# Fitting a minibinder to a Clostridium response regulator

A lone tryptophan sits in a loop of the target, beside hydrophobic side chains from the neighboring strands. The target is a LytR/AlgR family response regulator transcription factor from Clostridium, and the sequence may cover just one domain.

Target: MYSILIVEDDSVQSTILKTMLESLDFQLNIYKATNELEALNILNKNNIDLFFMDIDLGSSSGLELAFKIRKDPKYEFSWIIFLTTHMQYITQAFKEIHCYDYILKPYDKNEVLDIH

Starting 65-residue minibinder: MFEEIAENLRYRYRRAKSPRDKMITIIAIEFKIRMFGPYEDDPEVREFLRELEELLREFRADMAA

In silico complex, binder last:
């Protein structure tokens, strides 16, 4: 059993991501948060193996949340996967948060992620 | 670019201190394959998927040993 936290303010996008994860051949316990406060409350009560978060959380930034998560030594090297089409956030996530992986949301079938 | 992603995945897998942490890397790869699969008409995406599947085979064989 592996625990996953999805942080996404759009419930349609959150459901799509959850469905995609559930299609994988693993036993997953999926938590969902729509904002930073809800995400931090879940982290206070649960151990999370893998994070998926949108960089743009409406009134807050997923990058700021990832930074807060990294302050906990337990999560220093955890997988945080960002879902965005904005290239400037990929560079910042790699450089400032020590993320080991990030993913842009596909916008259309003719675009490929350009990760620097 | 995709070479850097593959290199990072090998790094994360090799540095993982437990079978559980190695499996988390495998989950991340499986997710990437599922996410990008619909875009395989793009030759670059198709090559990326091929590389991910190769890594997955490598790591699963290692886990089984």
């Amino acid at each position: 059993m592996y625990s996953i936290l999805i942080v996404e303010d759009d419930s349609v996008q959150s459901t799509i991501l959850k469905t995609m994860l559930e299609s994988l051949d693993f036993q997953l316990n999926i938590y969902k948060a729509t904002n930073e406060l809800e995400a931090l409350n879940i982290l206070n009560k649960n151990n999370i193996d893998l994070f998926f978060m949108d960089i743009d959380l409406g009134s807050s930034s997923g990058l700021e949340l990832a930074f807060k998560i990294r302050k906990d030594p337990k999560y220093e090297f955890s997988w945080i996967i960002f879902l965005t089409t904005h290239m400037q956030y990929i560079t910042q996530a790699f450089k400032e948060i020590h993320c080991y992986d990030y993913i842009l949301k596909p916008y259309d079938k003719n675009e490929v992620l350009d990760i620097h | 670019m995709f070479e850097e992603i593959a290199e990072n995945l090998r790094y994360r897998y090799r540095r993982a201190k437990s079978p559980r942490d190695k499996m988390i890397t495998i989950i991340a790869i499986e997710f990437k394959i599922r996410m990008f699969g619909p875009y395989e008409d793009d030759p670059e995406v198709r090559e990326f998927l091929r590389e991910l599947e190769e890594l997955l085979r490598e790591f699963r064989a290692d886990m089984a040993a």

All structures and binding effects here are inferred by computation, not observed.

The binder's second helix initially lies across target Tyr2, Phe26, Met20 and the tryptophan, Trp79, which its first helix also reaches. Each candidate makes substitutions in the baseline, the best binder so far, and they carry forward only if it ranks higher.

## Around target Tyr2

What does Ile24Leu + Glu44Arg + Arg60Lys do?

Prediction: The rank is about unchanged. In helix 2, Leu24 keeps target Tyr2 and Asp49 and trades Trp79 for Leu50, plausibly an even hydrophobic exchange. In helix 3, neither Arg44 nor Lys60 holds a target contact.

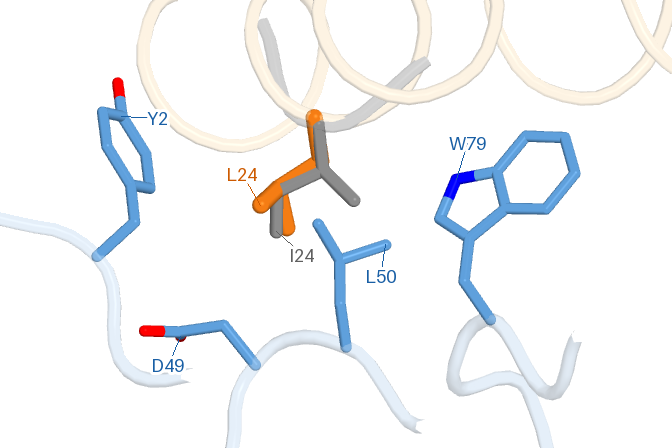
Ile24Leu, with the old side chain gray, the new one orange, and target Tyr2, Asp49, Leu50 and Trp79 blue. Throughout, dashed lines are the polar contacts of just the one model drawn; the discussion ignores those that don't recur across predictions.

What about Glu4Asp + Met23Phe + Ile24Leu?

Prediction: This candidate ranks lower. Met23 touches both target Tyr2 and Phe26, whereas Phe23 reaches only Tyr2, and Asp4 loses a marginal contact. Since Leu24 behaves as before, the rigid ring at 23 is the likelier cause.

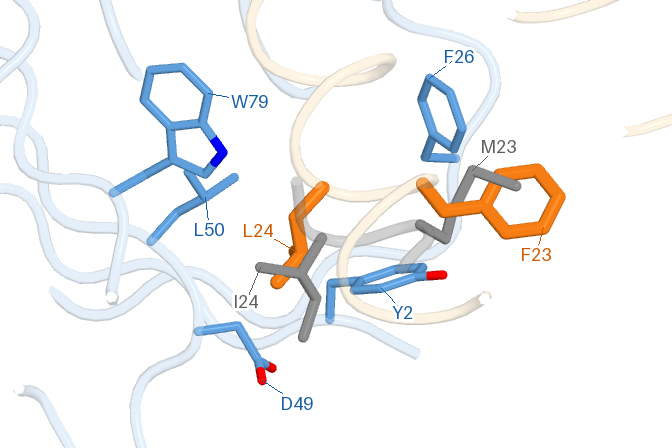
Ile24Leu and Met23Phe beside target Tyr2, Phe26 and Leu50.

## From target Leu104 to Asp49

How does Thr25Val + Met35Tyr + Phe36Tyr fare?

Prediction: It comes out ahead and becomes the baseline. The binder shifts, and both tyrosines, late in helix 2, hydrogen-bond to the backbone of target Leu104. Tyr35 also bonds to the target Lys105 backbone and meets Met20, while Val25 stays against target Trp79. The new hydroxyls may help, though no substitution is tested alone.

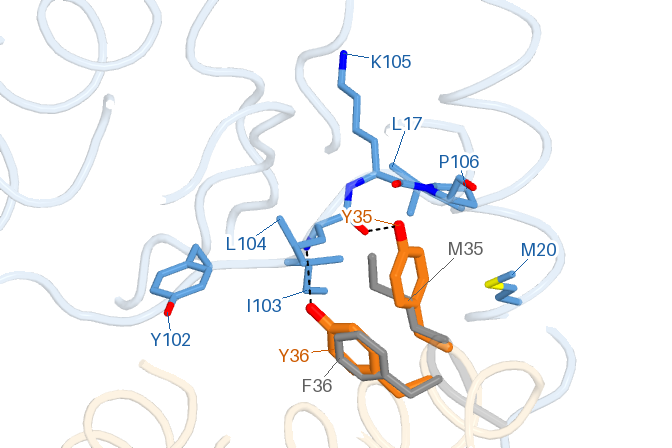
Met35Tyr and Phe36Tyr near target Met20, Leu104 and Lys105.

What follows from Arg12Asp + Arg20Glu + Ile24Val?

Prediction: The calculation disfavors it. Removing the arginines costs hydrogen bonds to the target backbone at Phe77 and Met1, plus the salt bridge from position 20 to target Asp49, which a glutamate may repel instead. Val24 still finds hydrophobic partners.

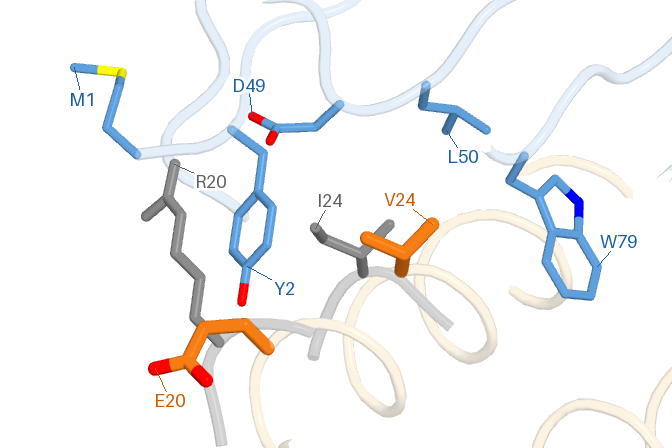
Ile24Val and Arg20Glu with target Met1, Tyr2 and Asp49.

## Along the target's Met20 helix

Where does Glu30Phe + Tyr35Leu + Tyr39Gln + Asp42Asn land?

Prediction: It falls behind. Phe30 adds contact with target Leu24, but Leu35 lacks tyrosine's bonds to the target backbone, and positions 35 and 39 both leave target Pro106. Those losses may outweigh the gain.

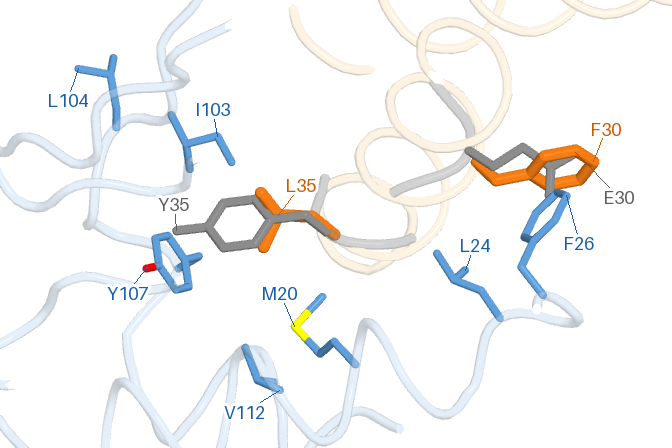
Tyr35Leu and Glu30Phe among target Met20, Leu24, Phe26 and Leu104.

Does Glu4Lys + Ile5Leu + Phe31Leu + Asp42Asn move the ranking?

Prediction: It stays roughly level. Leu31 occupies phenylalanine's patch of target Met20, Leu21 and Phe52, suggesting that an aliphatic side chain can serve there. Leu5 keeps contact with target Tyr102.

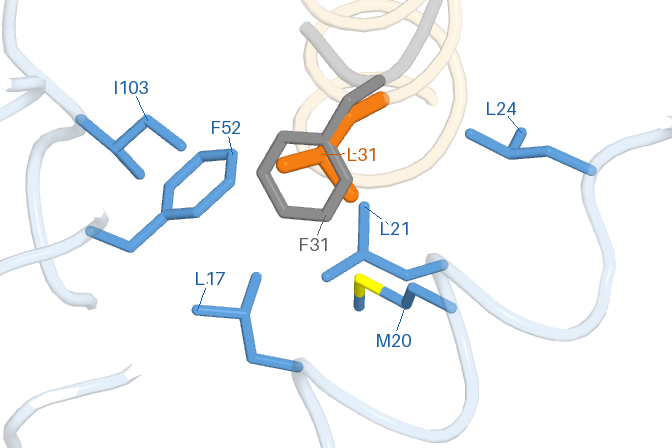
Phe31Leu facing target Leu17, Met20, Leu21 and Phe52.

And Leu9His + Arg12Gln + Phe31Ser + Tyr39Val?

Prediction: This is also a near tie. Small, polar Ser31 retains only target Phe52, Gln12 drops the bond to target Phe77, and Val39 disengages. Binder Lys32 and Arg34 pick up some packing, but the contacts do not readily explain such tolerance.

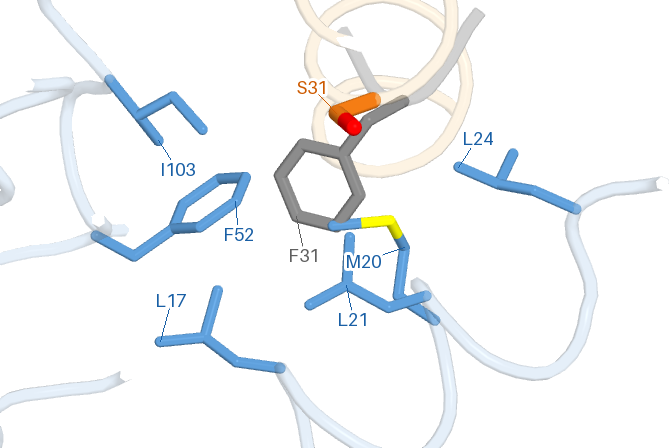
Phe31Ser with target Met20, Leu21 and Phe52.

What comes of Ile5Met + Met23Asn + Glu30Gln + Arg34Val?

Prediction: The candidate ranks about the same. The amides of Asn23 and Gln30 hydrogen-bond to target Tyr2 and Asp25, respectively. Val34 gives up target Ser23 and Leu24 for Met20, so gains and losses may cancel.

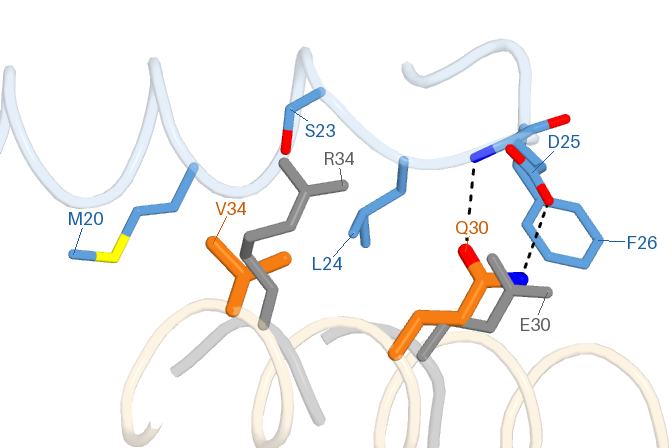
Glu30Gln and Arg34Val near target Met20, Ser23 and Asp25.

## Beside target Trp79 and Ile81

How does Asn8Arg + Met23Asn + Ala28Ile + Arg34Val compare?

Prediction: It ranks far higher and is the new baseline. Midway along helix 2, Ala28 touches only target Trp79, while the larger, branched Ile28 also reaches Leu50 and Ile81. Asn23 and Val34 appear in the preceding tie, which points to this hydrophobic filling as the likely cause. Arg8, now against target Phe94, may also contribute.

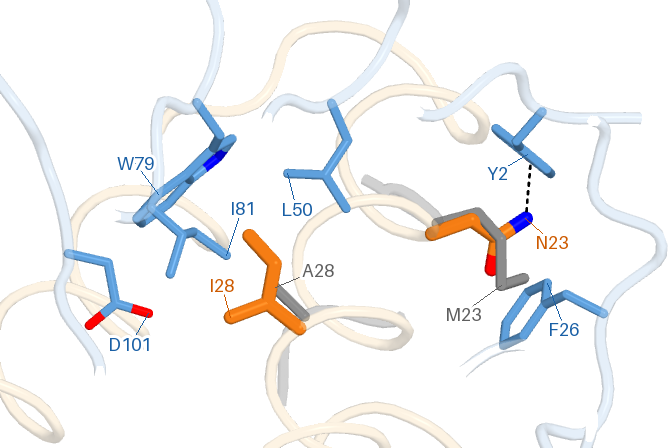
Ala28Ile and Met23Asn with target Tyr2, Leu50, Trp79 and Ile81.

What happens with Ile27Met + Ile28Lys + Tyr35Leu?

Prediction: Computed binding is much weaker. Lys28 forms a salt bridge with target Asp101 but leaves Leu50, and placing a charge among hydrophobic groups is probably costly. Met27 keeps its predecessor's partners, while Leu35 again loses backbone bonding.

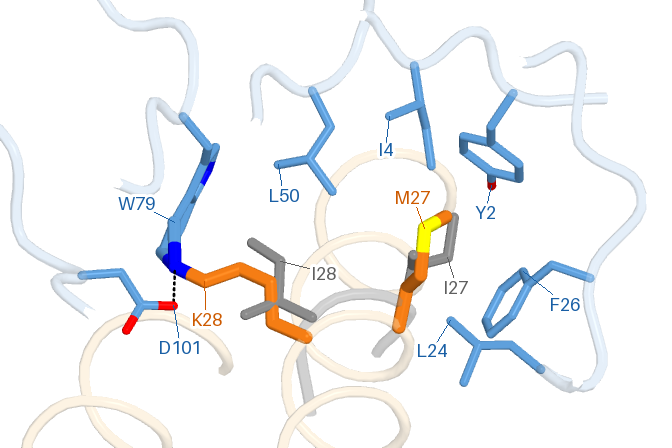
Ile27Met and Ile28Lys beside target Phe26, Leu50, Trp79 and Asp101.

Where does Ile5Leu + Lys32Trp + Tyr35Val rank?

Prediction: It ranks lower. The binder repositions, and Leu5 leaves target Tyr102. Trp32 forfeits the salt bridge to target Asp101 and the backbone bond to Tyr102. Val35 keeps only target Pro106, perhaps because it is too short to span tyrosine's patch.

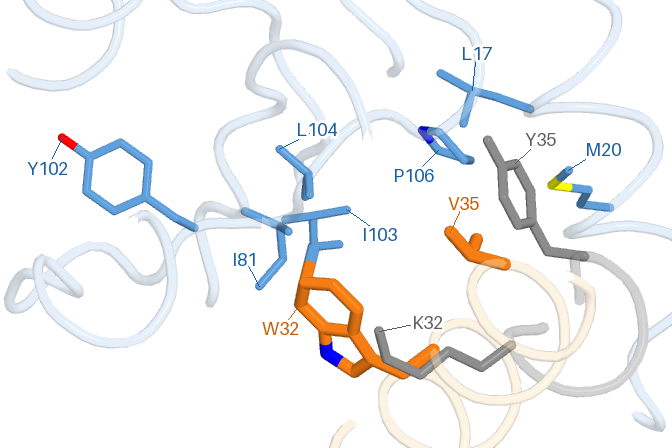
Tyr35Val and Lys32Trp near target Met20, Tyr102, Ile103 and Pro106.

What is the effect of Glu30Gln + Lys32Phe + Leu55Ile?

Prediction: The calculation favors it, making it the baseline. Gln30 replaces a negative charge near target Asp25 with a hydrogen bond. Phe32 exchanges lysine's polar contacts for packing against target Ile81, and Ile55 stays off the interface. Both chemical changes look suitable, but Gln30 also appears in an earlier tie, so credit remains uncertain.

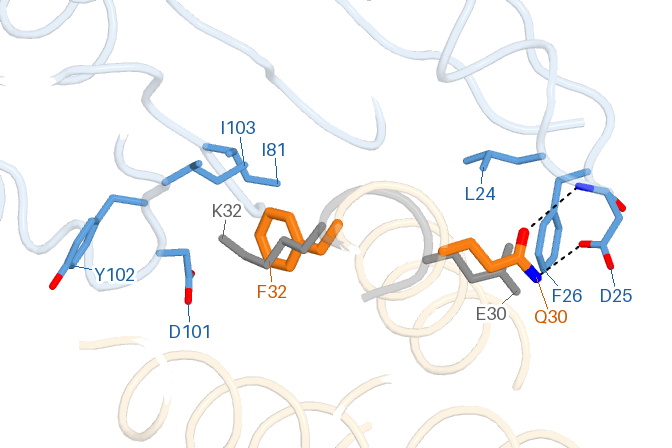
Glu30Gln and Lys32Phe with target Asp25, Ile81 and Asp101.

## Facing target Leu17 and Phe52

How does Gln30Met + Phe31Ser + Tyr35Phe turn out?

Prediction: It comes out behind. Met30 loses the hydrogen bonds to target Asp25, and Ser31 only grazes the hydrophobic patch. Phe35 now reaches target Leu21 and Phe52, perhaps compensating in part. Because an earlier candidate tolerates Ser31, serine cannot simply take the blame.

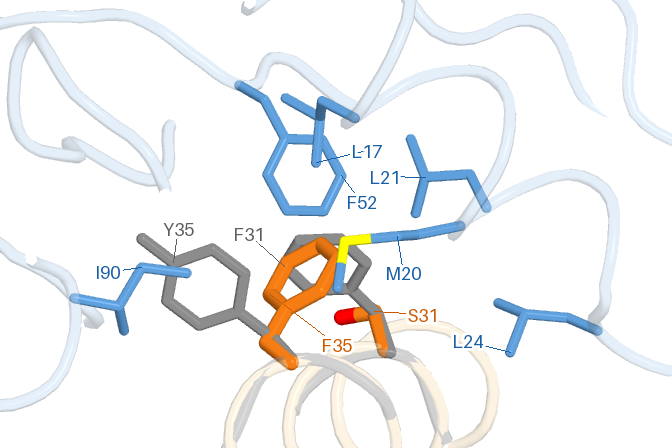
Tyr35Phe and Phe31Ser near target Leu17, Leu21 and Phe52, with the old binder overlaid on the new pose.

## Between target Leu50 and Trp79

What does Arg12Glu + Ile26Ala + Ile28Gln bring?

Prediction: The rank drops sharply. Gln28 touches the same target residues as isoleucine, but its polar amide probably suits them poorly. Glu12 also loses the backbone bond to target Phe77, while Ala26 still meets target Phe26.

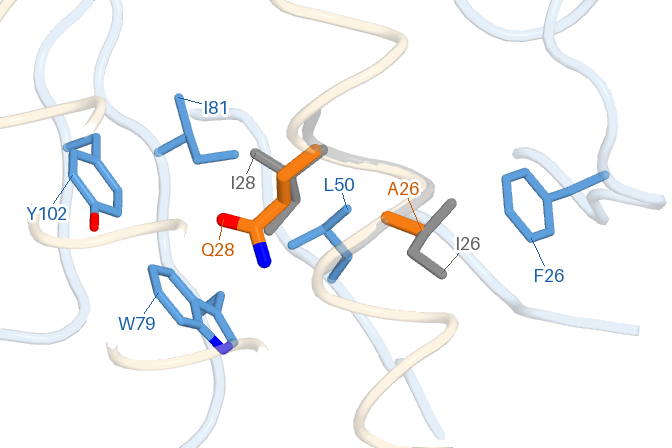
Ile28Gln and Ile26Ala with target Phe26, Leu50, Trp79 and Ile81.

How about Leu9Lys + Ile28Asn + Val34Ile?

Prediction: It is strongly disfavored. Lys9 and Asn28 make polar contacts with target Asp101, and Ile34 adds target Leu24. However, Asn28 abandons target Leu50 and Ile81, and the additions apparently cannot replace that packing.

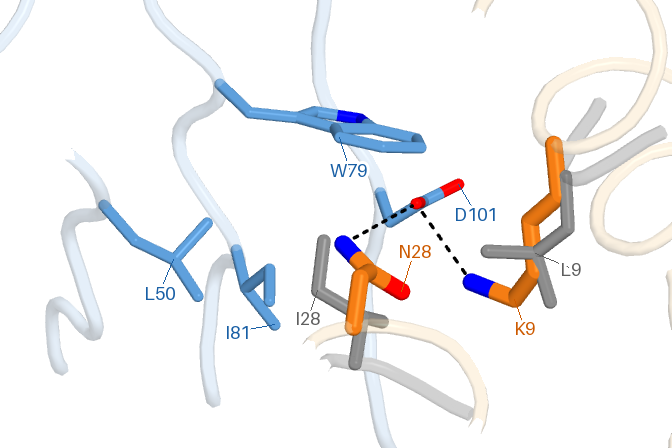
Ile28Asn and Leu9Lys beside target Leu50, Trp79, Ile81 and Asp101.

What if the substitutions are Val25Thr + Ile28Ala + Tyr36Phe?

Prediction: Modelled binding is far weaker. All three restore starting residues. Thr25 hydrogen-bonds to target Trp79 and Phe36 rests against target Leu104 and Tyr107, but Ala28 makes no lasting contact. This suggests that position 28 needs size as well as hydrophobicity.

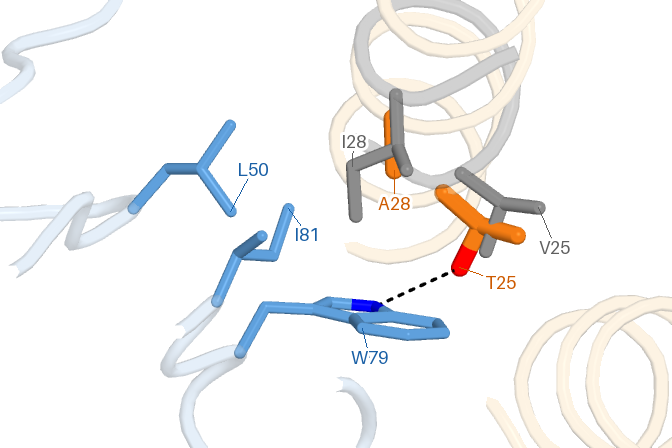
Ile28Ala and Val25Thr facing target Leu50, Trp79 and Ile81.

## Near target Met20 and Asp25

Where does Val34Phe + Tyr36Leu + Arg60Lys stand?

Prediction: It ranks below the baseline. The binder shifts, Leu36 meets target Phe94, and the bulkier Phe34 finds no partner beyond target Met20. Lys60 lacks arginine's salt bridge to target Asp25, and Gln30 loses its bond to that residue's backbone, which may explain the decline.

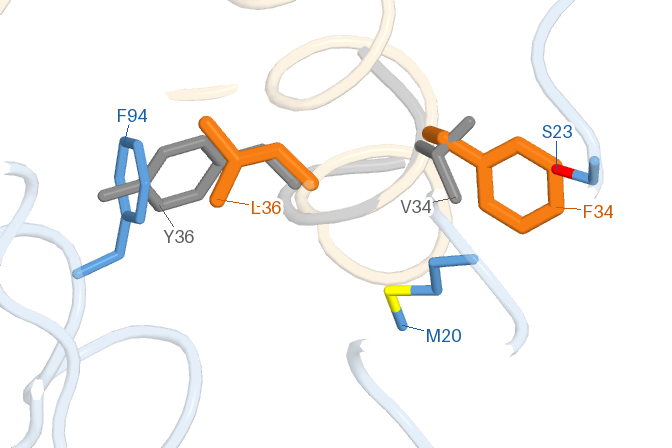
Val34Phe and Tyr36Leu near target Met20, Ser23 and Phe94, with the old binder overlaid on the new pose.

## The whole interface

The best design overall is the candidate that adds Glu30Gln + Lys32Phe + Leu55Ile. It inherits Thr25Val + Met35Tyr + Phe36Tyr and Asn8Arg + Met23Asn + Ala28Ile + Arg34Val. It ranks far above the start, with a confidently predicted interface.

Final sequence: MFEEIAERLRYRYRRAKSPRDKNIVIIIIQFFIVYYGPYEDDPEVREFLRELEEILREFRADMAA

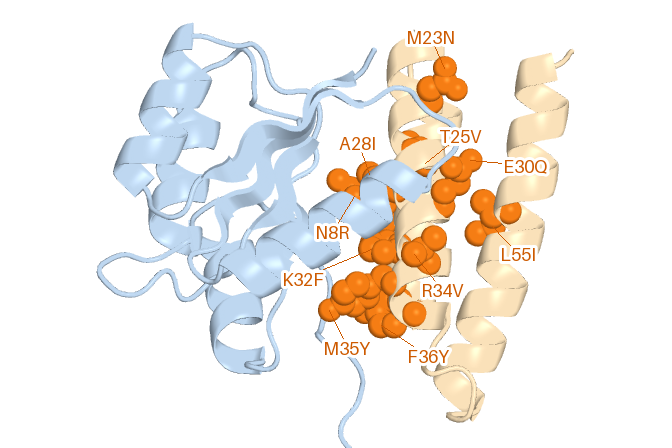
The final complex, with the target pale blue, the binder pale orange and side chains that differ from the start as orange spheres.

The predictions favor a hydrophobic face on helix 2, most clearly an isoleucine at binder position 28 against target Leu50, Trp79 and Ile81. Binder Val25 and Phe32 flank it, while Ile24, Ile26 and Ile27 cover target Tyr2 and Phe26. Binder Phe31 and Tyr35 meet the target's Met20 helix. Position 31 can tolerate change, whereas every candidate replacing Tyr35 ranks lower.

At the rim, the favored designs pair binder Arg20 with target Asp49, Arg12 with the target Phe77 backbone, Asn23 with target Tyr2, and Gln30 and Arg60 with target Asp25.

Although substitutions are always judged in groups, the calculations argue against small, polar or charged residues at binder position 28, acids at 12 and 20, and new polar contacts gained at the expense of packing beside the target's tryptophan.